Designing a nanobody against an Amycolatopsis NlpC/P60 protein

The target is an NlpC/P60 domain-containing protein from Amycolatopsis, possibly just one domain of it.

Target sequence: MLSAVMVALFSGVAVQASAAPVDYEQVGDLAHTQYELGKPFVYGAAGPNSFDDSGLVKWCYAQFGVPLPRTATAQYTASRAIPDEQRRKGDLVFSGRSAVGIYYDNGDMVIPLPETGKVSLVTVKDTMTTRTLRR

Starting nanobody (VHH): QVQLQESGGGLVQPGGSLRLSCAASGRSISGYSTSWFRQAPGKEREFVATAVAGDDKTFYADSVQGRFTVSRDNAKNTVYLQMNSLKPEDTAVYYCAILVPVSRSDWITYWGQGTQVTVSS

Computed backbone of the complex, before any changes:
């Protein structure tokens, strides 16, 4: 399976695309839209019609040209830890290394959940950790 | 397999307008996210705008918000970027991209070859 990271050939230069500065708050808004639309949880799905937790993360960031690996564990490794006080809309919220959501606002994150069957908006718990893809 | 061809770039004075087109062939663009990116010499490729699959929501980089508009015409299988109030900082090669799922869990991003926009006084 090919990685979602693709290098576009143009002007005779083939380089691996690196993430340009992105308005990560819009990543959070996009995730929230999937919650508002009631998109279903489906294990293994990465959008646009249905999602699991890391699939939502990968899909939302891809819309802004930021390629991410498929699994929550790999997304954990690809991101860096930040203090909760520095958390912004669009940052990632992990429960351990195997569950991931996208931080939105007011202490809430967007995460598809099997328990609800859909993309959900839930309160971040004190046991969760914040990681970022911001440079 | 999708091929994307950008057009509409050129030289324009500050404050001017251009409309970029991205004609797709090989696949309908209906139902897929379509995006514009740009790259100035010596800089990283940066996000410009996207029209997200399935809900007609659009998102814009802060640097272009209120000046650029992404749209599409599914009957013509074409994505547009209307660029108004152009500034020298908008000078770049502009690329369109389309995200096409290849499975439930993965997709391929197809890129156009780019069109040059030069804004100079």
């Amino acid at each position: 399976m090919l990685s979602a990271v693709m290098v576009a050939l143009f002007s005779g230069v083939a380089v691996q695309a690196s993430a340009a500065p992105v308005d990560y708050e819009q990543v959070g808004d996009l995730a929230h839209t999937q919650y508002e639309l009631g998109k279903p949880f489906v294990y293994g799905a990465a959008g646009p019609n249905s999602f699991d937790d890391s699939g939502l993360v990968k899909w939302c960031y891809a819309q802004f040209g930021v390629p991410l690996p498929r699994t929550a564990t790999a997304q954990y490794t690809a991101s860096r830890a930040i203090p909760d006080e520095q958390r912004r809309k669009g940052d990632l919220v992990f429960s351990g290394r195997s569950a991931v959501g996208i931080y939105y606002d007011n202490g809430d994150m967007v995460i598809p959940l099997p328990e609800t069957g859909k993309v959900s908006l839930v309160t971040v718990k004190d046991t969760m950790t914040t990681r970022t893809l911001r440079r | 397999q999708v091929q994307l061809q950008e057009s509409g770039g050129g030289l324009v004075q500050p404050g001017g307008s251009l409309r970029l087109s991205c004609a797709a062939s090989g696949r309908s663009i209906s139902g897929y996210s379509t995006s514009w990116f740009r790259q100035a010499p010596g800089k990283e490729r940066e996000f410009v705008a996207t029209a997200v699959a399935g809900d007609d929501k659009t998102f814009y980089a802060d640097s272009v918000q209120g000046r650029f508009t992404v749209s599409r015409d599914n009957a013509k299988n074409t994505v547009y970027l209307q660029m108004n109030s152009l500034k020298p900082e908008d000078t770049a090669v502009y690329y369109c991209a389309i995200l096409v799922p290849v499975s439930r869990s993965d997709w391929i991003t197809y890129w156009g070859q780019g069109t040059q926009v030069t804004v100079s006084s």

The site combines helices and loops. One helical stretch of the target presents Gln26, Leu30, Thr33 and Leu37, and another presents Lys58, Trp59, Ala62, Gln63 and Phe64. Loops contribute Gly44 to Pro48 and Arg70. The nanobody meets this surface with its three CDR loops and part of its framework.

Residues are numbered sequentially along each chain, without an antibody numbering scheme. All structures and changes in binding here are computed predictions, and none is measured. Each mutant is made by editing the template, meaning the best design so far.

1. Relative to the template, p.Ser33Phe with p.Thr109Val makes the predicted interaction much weaker. In the template, Ser33 of CDR1 hydrogen-bonds to target Gln63, while Thr109 of CDR3 has no consistent contact. The mutant cannot be placed reliably on the target. A phenyl ring cannot replace that bond and needs far more room, making it the likelier cause, although the edits are not separated.

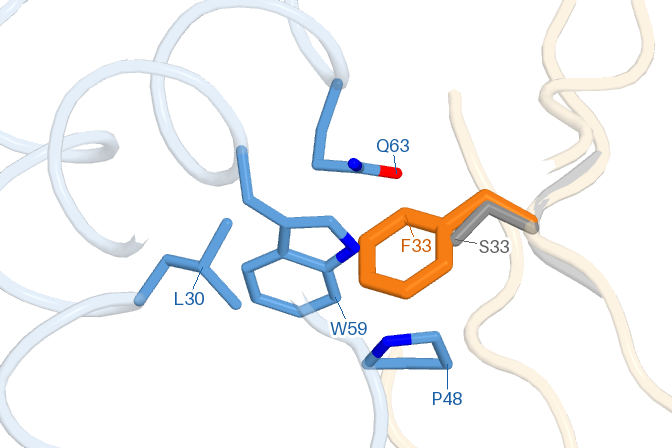
The edit p.Ser33Phe, overlaid on the template's pose near target Leu30, Pro48, Trp59 and Gln63, with the old side chain gray, the new one orange and target residues blue. These views use one predicted model apiece and draw its polar contacts as dashes; a bond that most other predictions lack is treated as absent in the text.

2. The mutant carrying p.Ser33Arg and p.Asp106Val is predicted to bind far less well than the template. No dependable binding arrangement emerges. Arginine can donate hydrogen bonds, but may be too long to meet target Gln63 as serine does. Valine also removes a negative charge from CDR3, where Asp106 grazes target Lys58, so either edit could be responsible.

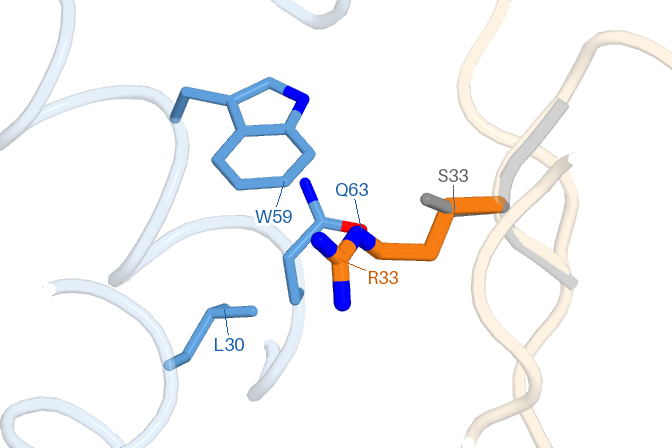
The edit p.Ser33Arg, overlaid on the template's pose near target Leu30, Trp59 and Gln63.

3. Once p.Ser35Ala is made, the predicted interaction is undermined. Both the serine and the alanine at this CDR1 position only brush target Gln63, so the contacts do not explain the loss. The missing hydroxyl may have a role within the nanobody itself.

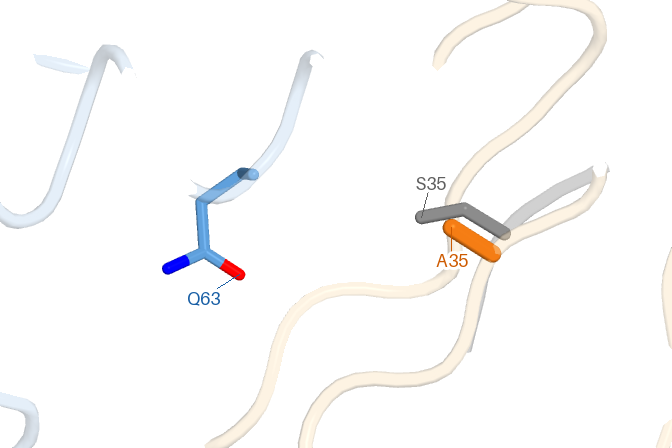
The edit p.Ser35Ala beside target Gln63.

4. Together, p.Ser105Lys and p.Asp106Asn weaken the predicted interaction sharply. In the template, these CDR3 residues lie against target Arg70 and just within reach of target Lys58, respectively. The mutant's placement is uncertain. Adding a positive charge and removing a negative one beside two basic residues is plausibly unfavorable, though neither edit can be singled out.

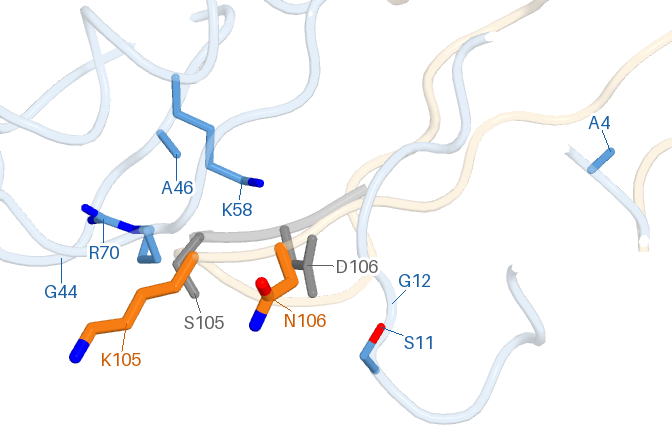
The edits p.Ser105Lys and p.Asp106Asn, shown with target residues including Gly44, Ala46, Lys58 and Arg70.

5. With p.Arg104Ile, the nanobody is predicted to outperform the template. Arg104 of CDR3 rests on target Val42, Gly44 and Ala45 and hydrogen-bonds to the backbone of Tyr43. Isoleucine gives up Val42 and Tyr43, but keeps the other two contacts and a backbone-to-backbone bond with target Ala46. A compact nonpolar side chain apparently suits this glycine and alanine surface better than a long, charged one. This mutant becomes the template.

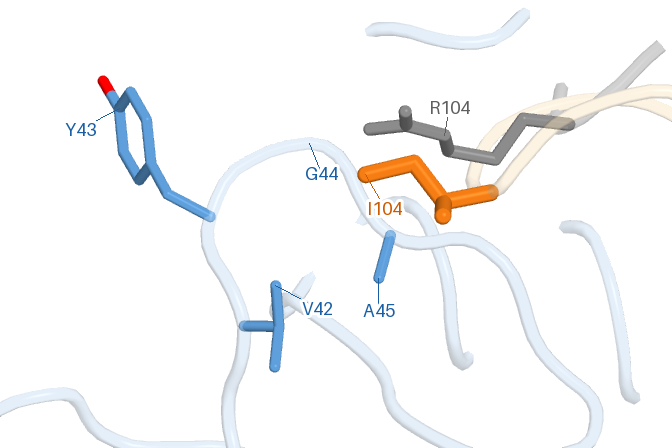
The edit p.Arg104Ile beside target Val42, Tyr43, Gly44 and Ala45.

6. Once p.Ser35Gln is made, the predicted interaction is severely undermined. The serine's light touch on target Gln63 gives way to a complex with no trustworthy pose. Glutamine is polar like serine but considerably longer, which suggests that space here is limited.

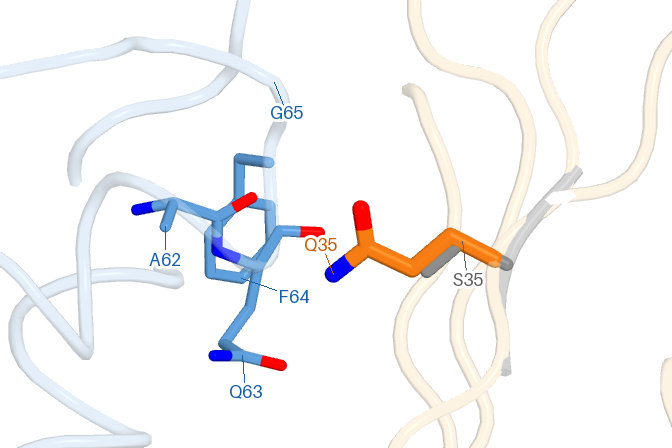
The edit p.Ser35Gln, overlaid on the template's pose near target Ala62, Gln63, Phe64 and Gly65.

7. Relative to the template, p.Leu99Val with p.Trp107Tyr makes the predicted interaction much weaker. Both lie in CDR3. Leu99 sits against target Ala62, whereas valine only skims Gln63. Trp107 covers target Lys58, Trp59 and Ala62; tyrosine gains a hydrogen bond to the Lys58 backbone but loses Trp59. Binder Lys57 also loses its bond to target Thr33. The new bond seemingly cannot compensate for the reduced nonpolar packing of two smaller side chains.

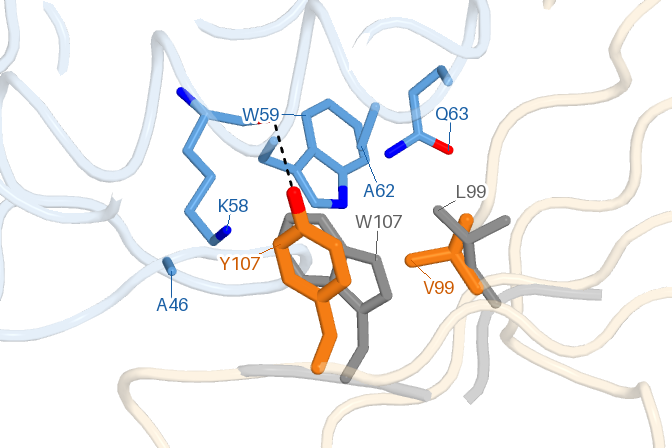
The edits p.Leu99Val and p.Trp107Tyr near target Ala46, Lys58, Trp59, Ala62 and Gln63.

8. The mutant carrying p.Ala53Glu and p.Phe59Ser falls far short of the template in predicted binding. In the template's CDR2, Ala53 lies against target Pro48, and Phe59 nestles among target Gln26, Leu30 and Phe64. The mutant finds no reliable placement. One edit brings charge to a nonpolar contact and the other removes an aromatic ring, so both are plausible causes.

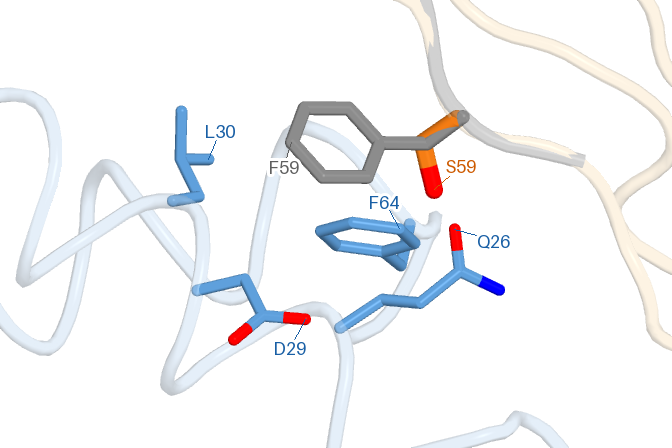
The edit p.Phe59Ser, overlaid on the template's pose near target Gln26, Asp29, Leu30 and Phe64.

9. Once p.Phe59Thr is made, the predicted interaction is greatly weakened. Again the pose is uncertain, and this time one change at position 59 is enough. Threonine has a methyl group, but probably too little nonpolar surface to span target Leu30 and Phe64 as the ring does.

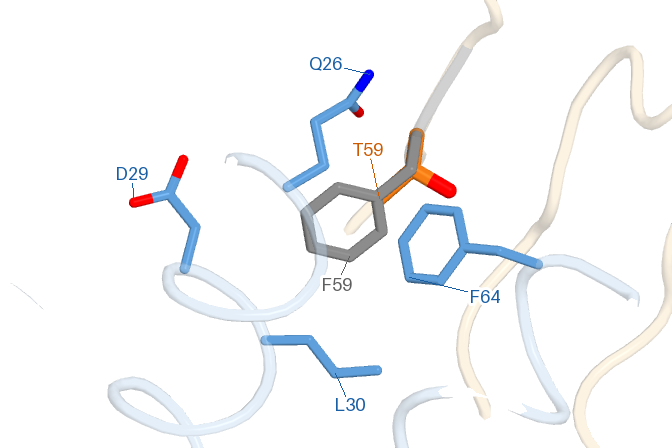
The edit p.Phe59Thr, overlaid on the template's pose near target Gln26, Asp29, Leu30 and Phe64.

10. Relative to the template, p.Phe59Asn lowers predicted binding steeply. The nanobody cannot be positioned with confidence. An amide could in principle pair with target Gln26, but offers little to Leu30 or Phe64. All three small polar replacements point to a need for a large hydrophobic side chain.

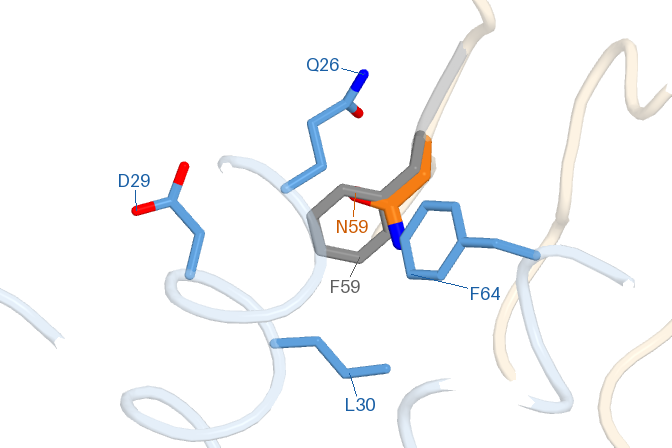
The edit p.Phe59Asn, overlaid on the template's pose near target Gln26, Asp29, Leu30 and Phe64.

11. With p.Ser35His, the nanobody is predicted to bind far less well than the template. No credible pose remains. Like glutamine, histidine can form hydrogen bonds but may be too bulky for the space beside target Gln63. Since alanine also loses ground, small size alone seems insufficient.

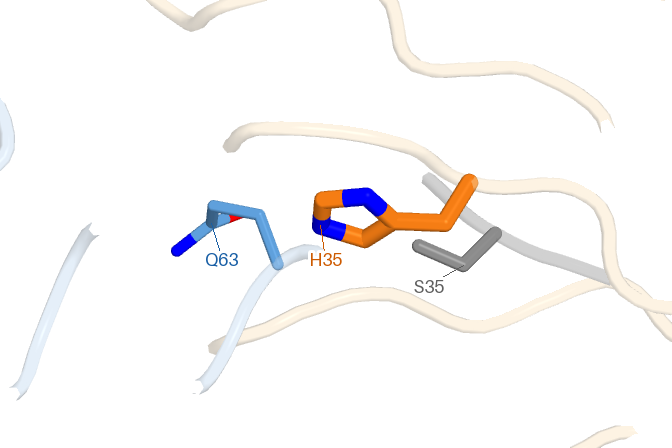
The edit p.Ser35His beside target Gln63.

12. Once p.Ser33Tyr and p.Leu99Ile are made, the predicted interaction is severely undermined. The template's hydrogen bond from Ser33 to target Gln63 and its packing of Leu99 against target Ala62 cannot be followed, because the new pose is unreliable. Tyrosine holds its hydroxyl much farther out than serine, and isoleucine branches closer to the backbone than leucine. Either could spoil the fit.

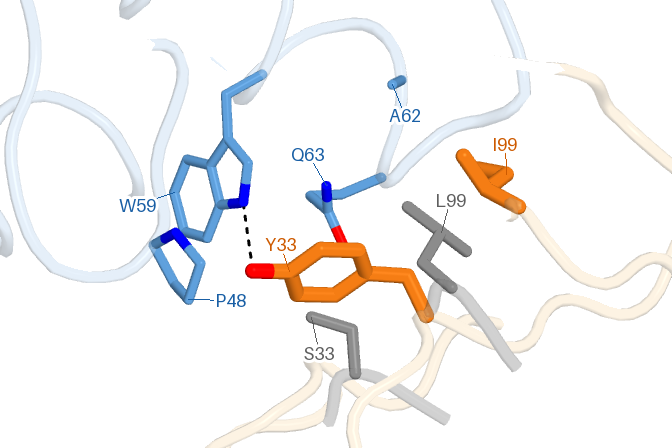
The edits p.Ser33Tyr and p.Leu99Ile, shown with target Pro48, Trp59, Ala62 and Gln63.

13. Together, p.Ser35Arg and p.Thr50Asp make the predicted interaction much weaker. Ser35 and the CDR2 residue Thr50 both lie at the fringe of target Gln63 in the template, and the mutant has no dependable pose. Crowding and the burial of two charges are possible explanations, with each edit's share unknown.

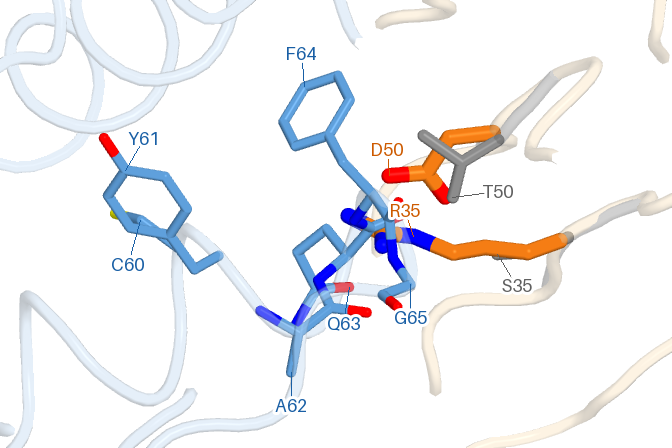
The edits p.Ser35Arg and p.Thr50Asp, overlaid on the template's pose near target Ala62, Gln63 and Phe64.

14. The mutant carrying p.Leu99Pro underperforms the template in predicted binding. Like valine earlier, proline loses the contact with target Ala62 and only grazes Gln63. This single edit suggests that leucine's reach matters, although proline may also constrain the CDR3 backbone.

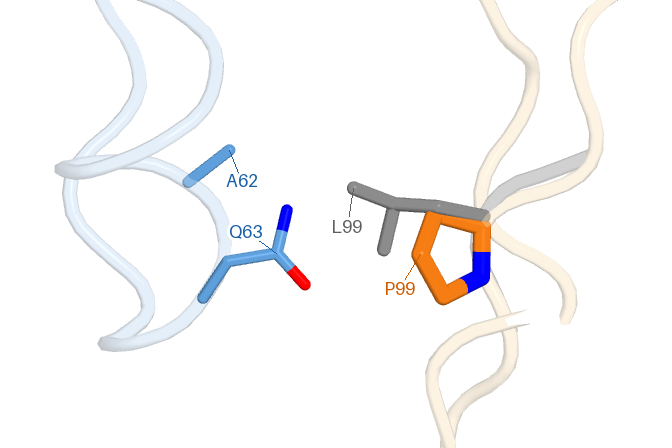
The edit p.Leu99Pro beside target Ala62 and Gln63.

15. Once p.Ser33Asp and p.Asp106Trp are made, predicted binding drops sharply. The nanobody adopts a different pose. Asp33 lacks the serine's bond to target Gln63 and lightly touches target Phe41 and Val42, while Trp106 lies against target Glu115, replacing the faint contact with Lys58. These new contacts are apparently a poor substitute for the original interface, whichever edit drives the move.

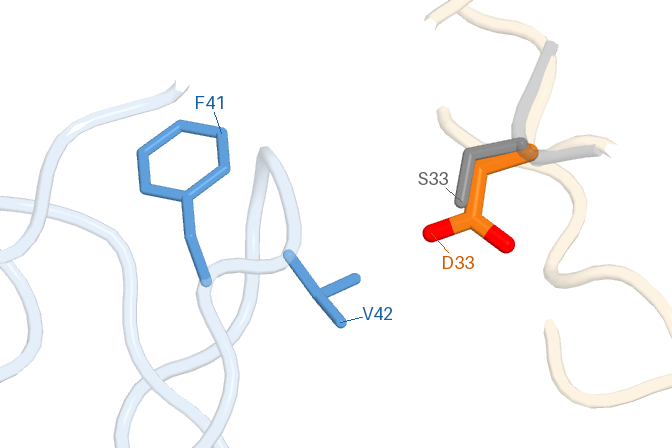
The edit p.Ser33Asp near target Phe41 and Val42, with the template overlaid on the new pose.

16. Relative to the template, p.Lys57Pro with p.Leu99Met leaves the predicted interaction about the same. Proline in CDR2 still touches target Thr33 but loses the lysine's hydrogen bond to it. Methionine, long and nonpolar, keeps target Ala62 and adds Gln63. The pose shifts, and binder Asp56 gains a hydrogen bond to target Gln34 and a salt bridge with target Lys39. Gains and losses may cancel, and the template is retained.

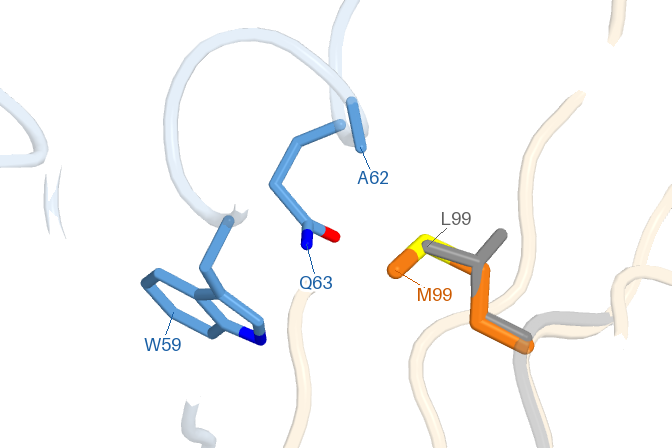
The edit p.Leu99Met near target Trp59, Ala62 and Gln63, with the template overlaid on the new pose.

17. The mutant carrying p.Val52Ile and p.Asp55Ile is predicted to bind better than the template. In CDR2, Ile52 keeps the valine's contacts with target Leu30 and Trp59 and extends to Gln63, against which binder Thr50 now also packs. Asp55 rests on target Leu37, whereas Ile55 only brushes Thr33, Gln34 and Leu37. The gain could come from fuller packing, from removing a charge beside a leucine, or from both. This mutant becomes the template.

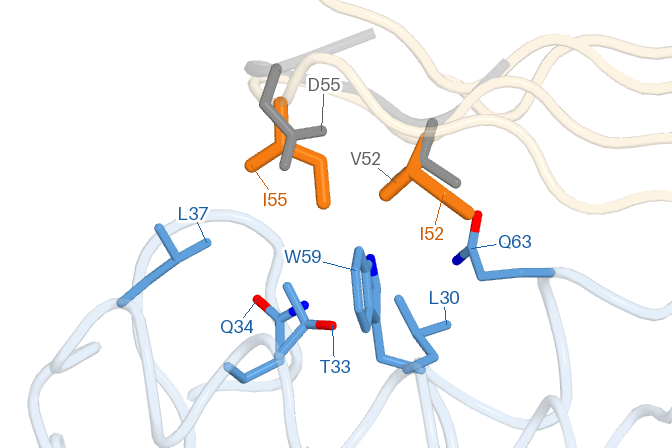
The edits p.Val52Ile and p.Asp55Ile near target Leu30, Thr33, Gln34, Leu37, Trp59 and Gln63, with the previous template overlaid on the new pose.

18. Once p.Pro101Ser and p.Val102Glu are made, the predicted interaction stays about as in the template. In CDR3, Pro101 grazes target Pro48 and its replacement grazes Gly47 and Pro48, while position 102 has no lasting contact either way. The pose shifts: binder Trp107 gains packing and a hydrogen bond to the backbone at target Ala46, while binder Ser105 loses its bond to the target Gly44 backbone. These peripheral positions seem tolerant, and the edits are not kept.

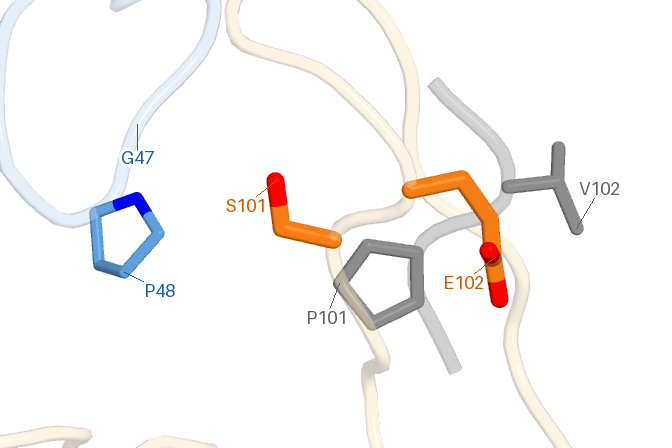
The edits p.Pro101Ser and p.Val102Glu, shown with target Gly47 and Pro48.

The best design overall is mutant 17, which carries p.Val52Ile, p.Asp55Ile and p.Arg104Ile. It is predicted to bind far better than the starting nanobody, with moderate confidence in its modelled interface.

Final sequence: QVQLQESGGGLVQPGGSLRLSCAASGRSISGYSTSWFRQAPGKEREFVATAIAGIDKTFYADSVQGRFTVSRDNAKNTVYLQMNSLKPEDTAVYYCAILVPVSISDWITYWGQGTQVTVSS

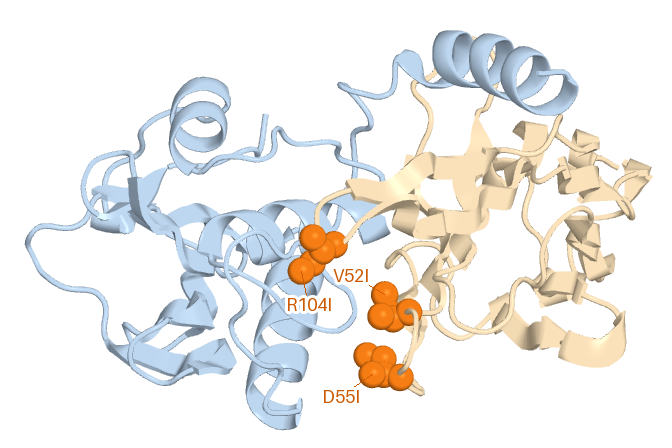
The whole final complex, with the target pale blue, the nanobody pale orange and the side chains that differ from the start as orange spheres.

For this target, the predictions favor hydrophobic side chains from the binder against the helices. Phe59 supplies a large ring for target Leu30 and Phe64, and framework Phe37 and Phe47 also meet Phe64. Ile52 bridges target Leu30, Trp59 and Gln63, and is favored together with Ile55. Trp107 covers target Lys58, Trp59 and Ala62, while position 99 appears to need a nonpolar side chain that reaches Ala62, as leucine and methionine do. At position 104, facing the target loop around Ala45, isoleucine is preferred to arginine.

The predictions also favor keeping small hydroxyl-bearing residues at binder positions 33, 35 and 50 around target Gln63, and at 105 beside target Arg70. Of these, only Ser35 is tested alone, and every replacement is predicted to bind less well. The changes to avoid are small polar residues at 59, bulk or charge near target Gln63, shorter side chains at 99 and, more tentatively, added positive charge near target Lys58 and Arg70.